# Fitting a two-helix minibinder to a bacterial TY-Chap domain

A binding site that mixes oily and charged side chains poses two problems at once. The binder has to cover the nonpolar surface closely enough to push water away, while leaving the nearby charges with either a partner or access to solvent. The target here, a bacterial TY-Chap central domain-containing protein, offered such a site to a 65-residue minibinder.

Target sequence: MCYQEAMNPAEIATALAIEETLGSNPAYRKVEDRLYVVKQGSAIVMINIVPWSQDKAMVRCVAQVVKGIELNGKLARQLLELNARMRFGAFAYEPVDQVVLFMHSILGGHTLDADELTTTLRDVALIADEYDDKLVELYGGQRMRDLMEEAAVERLIDLDPDSFEFETP

Starting binder: HPPTKAELKQALRDVDRQQNALKAENKALKASPDRNSPATKARMEEIVWEDAELFVEAFKLREAL

Predicted starting complex, target first:
């Protein structure tokens, strides 16, 4: 869908908070209004600002984990079982281009917390990297990390790694 | 003149084709004897960002479906 409509005040505040948090770091780029991409470790994470109401916005963080992967009952069951154990976010499957995604949304607006944003970006990327090899080995497809160069992205998200834990299957 | 579902699906296939071409170019650059040269490293970095923009385009196309 086209994201070219004027941003409401909450979307504007969200964009300012994202840009202040990410600053001049070369590991991210604004693609267009409401859309950013971030290099984090070996993953690319998209940041998408979505209006939630006239006065509110959401921030969707999305990573592509694997592309070219055919959905079958074993993969679908495994993705649902993984989702049941996640503290945040979920795997999703897009059937038209056969992509497994991992995504999580947080509240935007004037109170968007910089630590919550950076933690979300880090952890979406970590989960994408954790599961891309595992899914490709079992079900085929192509990892998205194969394009990535290690870069300053880790410095962007280098917050206290012990402050966040998630369960791995 | 909004695009049809068929046109959106074709656009997604075109994005996939472009991403596959970038992956092939990146693989060739990594295998090149010049892979550590500044020019080759710069092109590999450009490929990452071009792929990231194609990811965004694919996302927008899926949203329109």

Every structure and binding outcome described here came from computation, with no experimental measurement behind it.

In the starting model, the binder's second helix laid Trp49, Phe55, Val56 and Phe59 against the target, with Lys60, Arg62 and Glu63 forming salt bridges nearby. Its first helix ran past target Val96, Lys67 and Leu147. Each candidate carried one substitution and was compared with the baseline, the best design up to that point.

## The second helix and the target's strands

The first candidate changed binder Trp49 to Tyr. The tryptophan had rested against target Ala27, Tyr28, Arg29, Val37 and Lys39. This candidate was predicted to bind far worse. Tyrosine kept an aromatic ring, but the binder could no longer be placed reliably on the target, so there were no trustworthy contacts to explain the loss.

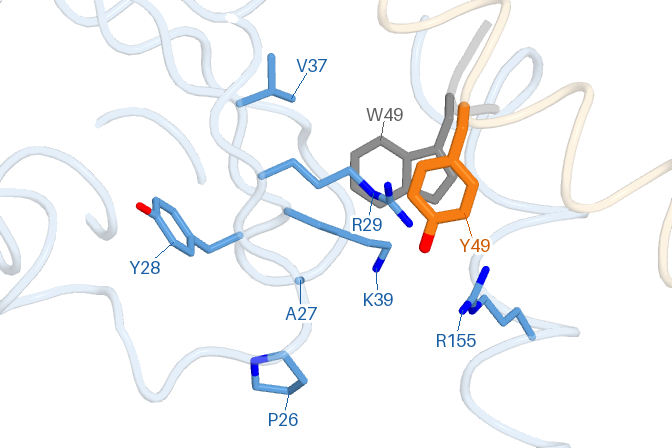
Binder Trp49 to Tyr near target Tyr28, Arg29, Val37 and Lys39, with the old side chain in gray, the new one in orange and target residues in blue. In every panel, a dashed line is a polar contact in that particular model; the text counts only contacts that most of the models share.

Trp49 to Leu offered the same patch a branched, nonaromatic side chain. It was predicted to diminish binding sharply. Again the model settled on no convincing arrangement, leaving the cause open, and the tryptophan stayed.

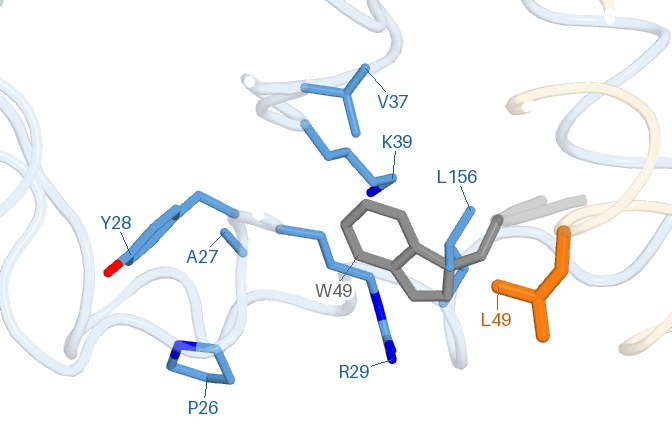
Binder Trp49 to Leu, shown with target Tyr28, Arg29, Val37 and Lys39.

Farther along the helix came Lys60 to Asn. The binder's lysine had lain against target Glu32 and Leu35, forming a salt bridge with the glutamate. The candidate was predicted to bind worse. Asparagine still hydrogen-bonded to Glu32, but a short, neutral amide probably could not make up for both the charge pairing and the lysine's contact with Leu35.

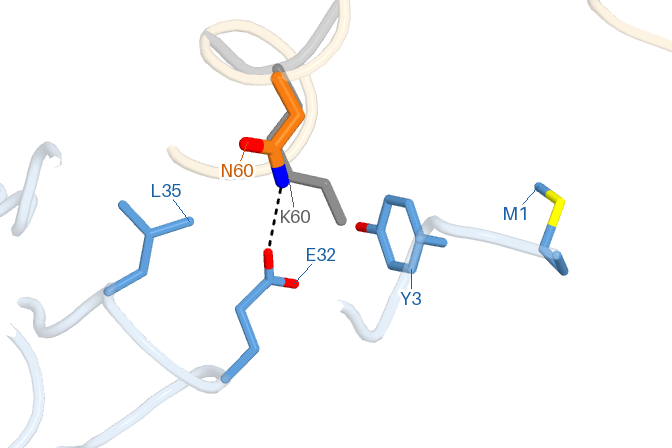
Binder Lys60 to Asn beside target Glu32 and Leu35.

Next was Phe59 to Leu, at a binder position whose ring had contacted target Met46, Asn48 and Arg60. Predicted binding fell steeply. Leucine kept Met46 and picked up target Val62, but let go of Asn48 and Arg60. Nonpolar character alone seemed insufficient where a broad, flat ring had spanned neighboring strands.

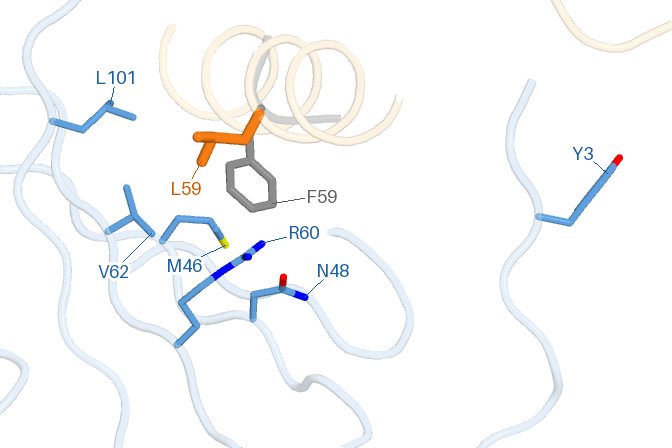
Binder Phe59 to Leu among target Met46, Asn48, Arg60 and Val62.

## Position 23 and the central contacts

On the binder's first helix, Lys23 to Phe replaced a residue that had hydrogen-bonded to target Gln142 and leaned on Leu147. The substitution was predicted to boost binding. The ring lay against Gln142, Met144 and Leu147, and binder Asp16 and Gln19 gained packing contacts, although binder Arg62 lost its hydrogen bond to target Gln64. Covering methionine and leucine was probably worth more than the lysine's hydrogen bond, for which water could compete. The Phe23 design became the baseline.

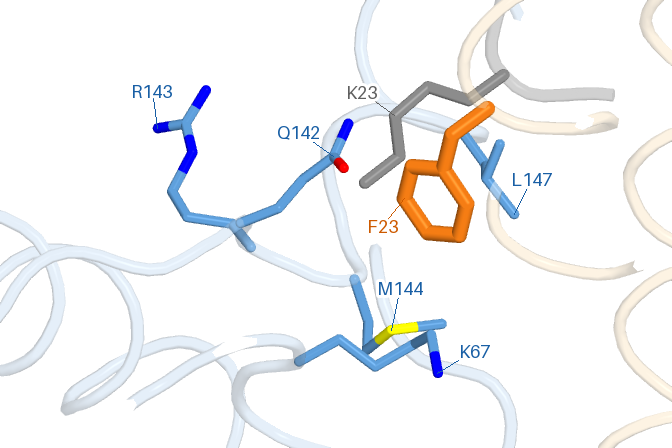
Binder Lys23 to Phe next to target Gln142, Met144 and Leu147.

Phe55 to Trp enlarged a binder ring that had sat among target Ile44, Met46, Val62, Ala63 and Gln64. The candidate was predicted to bind much worse. Tryptophan kept those neighbors and added Val45, yet the binder's first helix lost packing against target Asp97 and Lys67. The larger ring may have propped the binder out of position, gaining contact locally at a cost elsewhere.

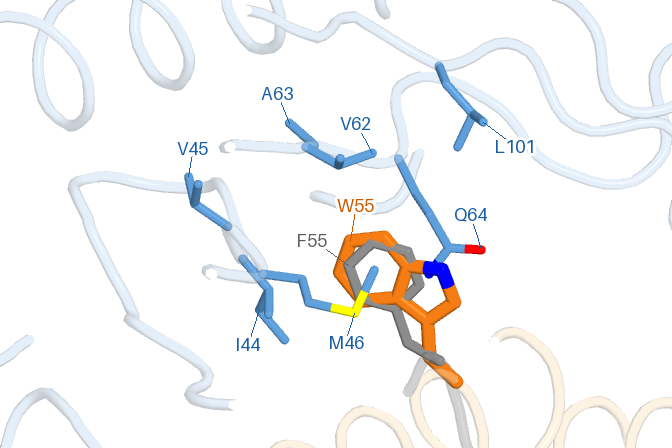
Binder Phe55 to Trp, with target Ile44, Val45, Met46, Val62 and Gln64.

Binder Phe23 to Thr put a small, polar residue where the ring had covered target Gln142, Met144 and Leu147. This was predicted to diminish binding. Threonine only grazed Gln142 and Leu147 and missed Met144, apparently too short to cover the patch. Binder Arg62 recovered its hydrogen bond to target Gln64, but that did not offset the loss.

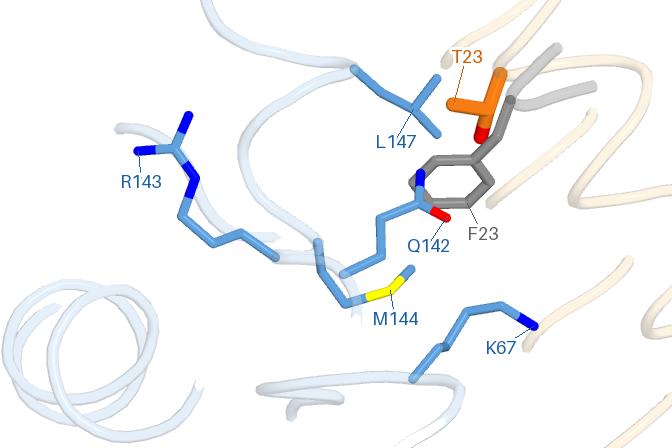
Binder Phe23 to Thr near target Gln142, Met144 and Leu147.

Val56 to Leu lengthened a binder side chain that had nestled against target Val31, Leu35 and Met46. The model predicted far worse binding. Leucine reached Val37 as well, but binder Trp49 lost touch with target Ala27, and Phe59 with target Asn48. As at position 55, extra bulk in a snug spot seemed to disturb the surrounding fit.

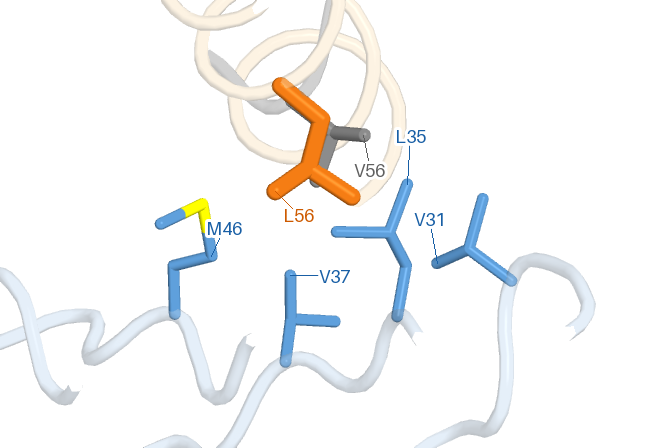
Binder Val56 to Leu among target Val31, Leu35, Val37 and Met46.

Another candidate changed binder Lys60 to Pro, replacing the partner of target Glu32 and Leu35. It was predicted to bind substantially worse. Proline made no lasting contact with the target, and the neighboring Phe59 traded target Asn48 for Val62 and Met103. Proline also lacks the backbone NH that a helix uses for hydrogen bonding, so distortion may have compounded the missing salt bridge.

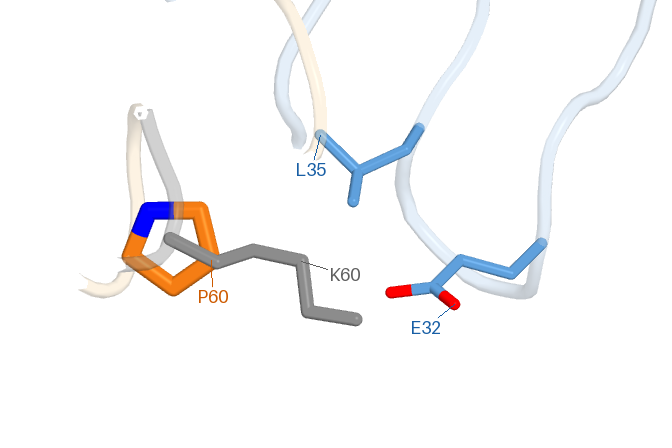
Binder Lys60 to Pro beside target Glu32 and Leu35.

Phe23 to Pro brought the same residue into the binder's first helix, in place of the ring on target Gln142, Met144 and Leu147. The predicted result was worse binding. Proline scarcely reached Gln142 and Leu147, and binder Lys30 lost its hydrogen bond to the backbone of target Asp146. Lost coverage was a likely cause, as with threonine, perhaps joined by helix strain. Phe23 remained in the baseline.

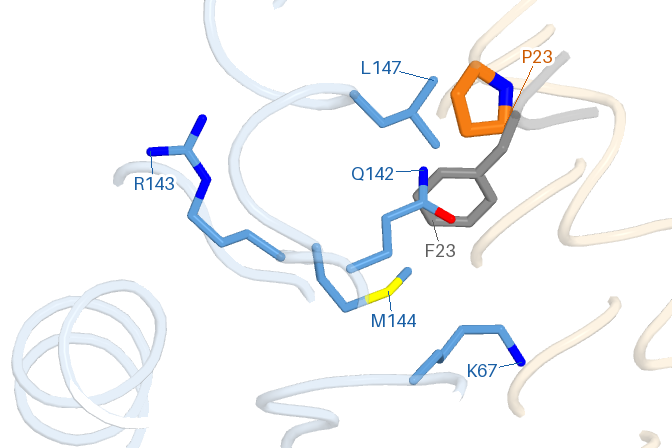
Binder Phe23 to Pro near target Gln142, Met144 and Leu147.

## Positions 49 and 60 on the second helix

Trp49 to Lys put a flexible, positive side chain where the binder's tryptophan had met target Ala27, Tyr28, Arg29, Val37 and Lys39. The candidate was predicted to bind better, and it became the baseline.

Lys49 itself held no persistent contact with the target. Instead, the binding pose shifted, and the binder engaged the target helix carrying Met148, Glu149 and Ala152. Binder Phe23 gained Met148, Gln19 exchanged its hydrogen bond to target Lys67 for one to Glu149, and Leu12 reached target Glu94. The benefit probably came from this rearrangement. Removing tryptophan could not be the whole explanation, since tyrosine and leucine had fared so poorly, and the contacts did not reveal why lysine differed.

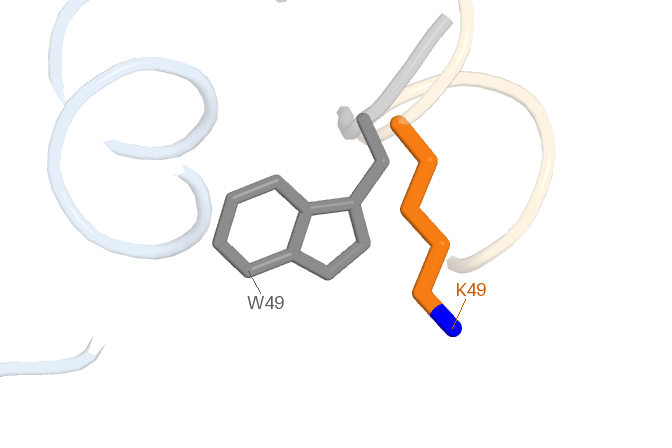
Binder Trp49 to Lys, with the old binder laid onto the new pose and no target residue close enough to be drawn.

Binder Lys60 to Arg exchanged one positive group for another at the contact with target Glu32 and Leu35. Predicted binding was essentially unchanged, so lysine stayed. Arginine kept the Glu32 salt bridge without packing against Leu35. Together with the asparagine and proline results, this suggested that a long, positive side chain mattered more than its exact identity.

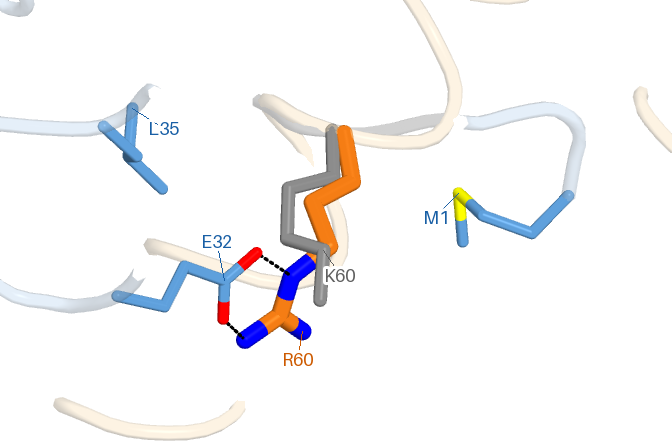
Binder Lys60 to Arg beside target Glu32 and Leu35.

## Around the target's Asp97 loop and Met148 helix

Ala58 to Gln extended a binder residue that had only brushed target Asp97. The substitution was predicted to diminish binding. Glutamine made just glancing contact with Lys67 and Asp97, while binder Arg62 ended up near the similarly positive target Lys67. That repulsion may have contributed, with no firm contact from glutamine to compensate.

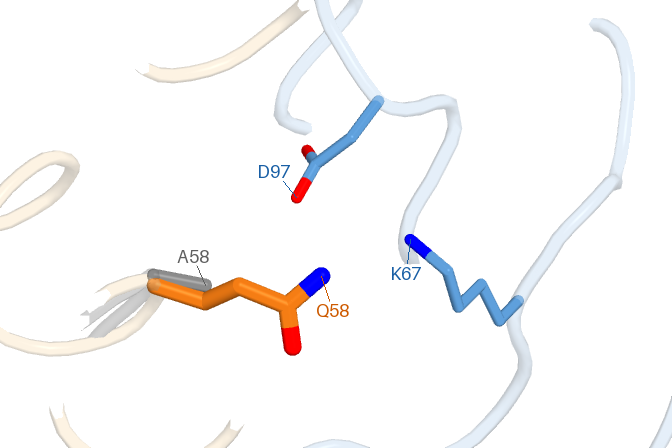
Binder Ala58 to Gln near target Lys67 and Asp97.

Binder Ala52, which now sat against target Ala152, was changed to Glu. This candidate was predicted to bind worse. The glutamate formed a salt bridge with target Arg155, but binder Phe23 and Asn26 came away from Met148, and Gln19 lost its hydrogen bond to Glu149. A small side chain probably allowed a close approach to this helix that was worth more than the new charge pair.

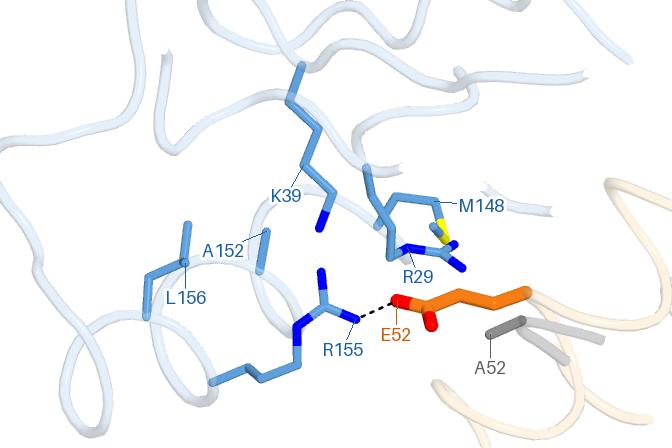
Binder Ala52 to Glu, with target Met148, Ala152 and Arg155.

Leu12 to Asn made a polar residue of the binder leucine that had packed against target Glu94, Val96 and Asp97. A large drop in binding was predicted. Asparagine retained only Val96, and farther along the helix Gln19 lost Glu149 while Phe23 and Asn26 lost Met148. Leucine had probably steadied the first helix by covering the valine and the carbon portions of the acidic side chains.

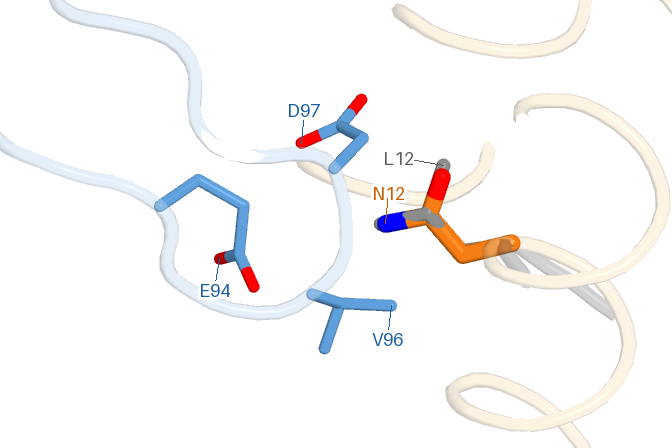
Binder Leu12 to Asn facing target Glu94, Val96 and Asp97.

Asp51 to Met neutralized a binder residue that had touched target Met148 and Ala152 while lying near the negative Glu149. The candidate was predicted to bind about as well as the baseline and was not kept. Methionine packed against Leu147, and binder Lys30 gained a salt bridge to Glu149, but Phe23 and Asn26 lost Met148 and Gln19 lost its hydrogen bond. Relief from repulsion and the new contacts may have roughly canceled those losses.

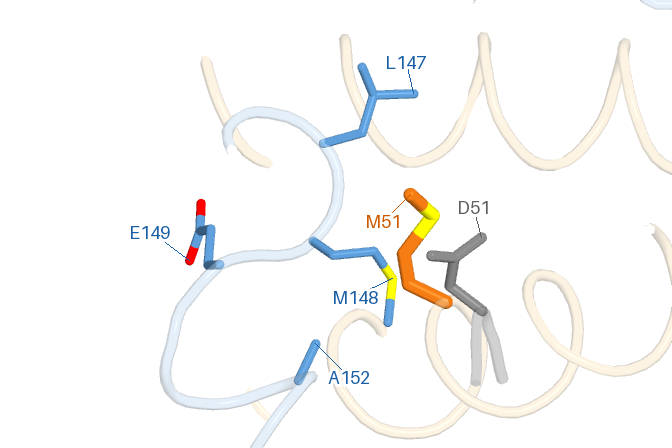
Binder Asp51 to Met near target Leu147, Met148, Glu149 and Ala152.

At the binder's C-terminus, Leu65 to Ile altered a residue that had only skimmed target Glu94. It made no appreciable difference to predicted binding, and leucine stayed. Isoleucine formed no stable target contact, consistent with a position that contributed little.

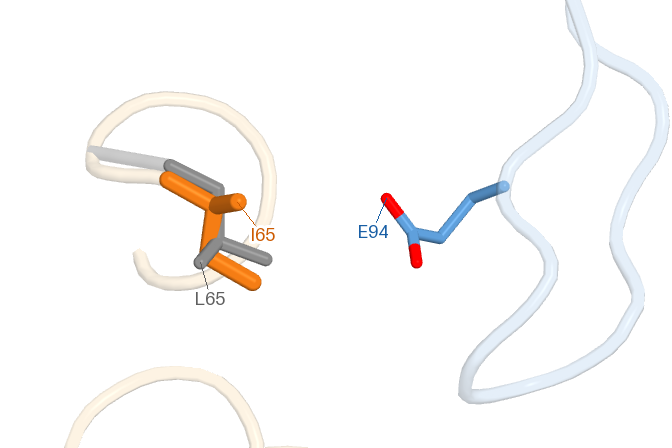
Binder Leu65 to Ile near target Glu94.

## The whole interface

The best design carried two substitutions, Lys23 to Phe and Trp49 to Lys. It was predicted to bind far better than the starting design, with a confidently modelled interface.

Final binder: HPPTKAELKQALRDVDRQQNALFAENKALKASPDRNSPATKARMEEIVKEDAELFVEAFKLREAL

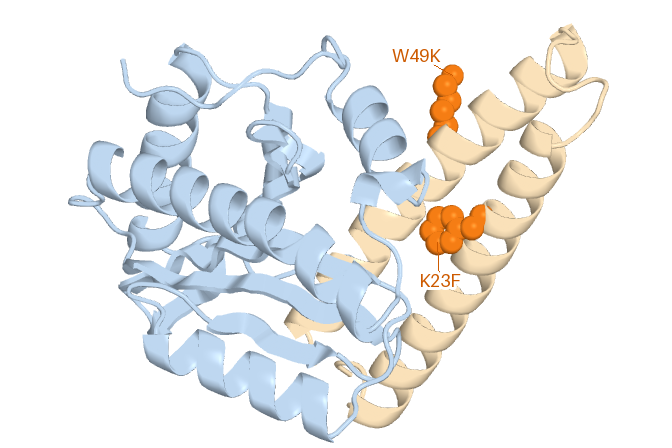
The final complex, with the target in pale blue, the binder in pale orange and the side chains that differ from the start as orange spheres.

The predictions favored a closely sized nonpolar core on the binder's second helix. In the final model, Phe55 met target Ile44, Met46, Met144, Glu149 and Val153, Val56 met Val31, and Phe59 spanned Leu35, Met46, Asn48 and Val62. Enlarging position 55 or 56, or shrinking 59, was costly, although all three were tested before the pose shifted. On the first helix, the models preferred leucine at 12 against the target's Val96 loop and an aromatic ring at 23 against Leu147 and Met148.

Around that core, they favored lysine or arginine at binder position 60 for target Glu32, and alanine at 52 and 58. Lysine was the preferred residue at 49, apparently through its effect on the pose. Binder Asp16, Glu45, Arg62 and Glu63 paired with target Lys67, Arg155, Asp97 and Arg60 respectively, though none of those binder positions was varied.

The predictions argued against proline within the helices, short polar residues at 12 and 23, and tyrosine or leucine at 49. They also gave no reward for an extra contact or salt bridge that unsettled the packing around it.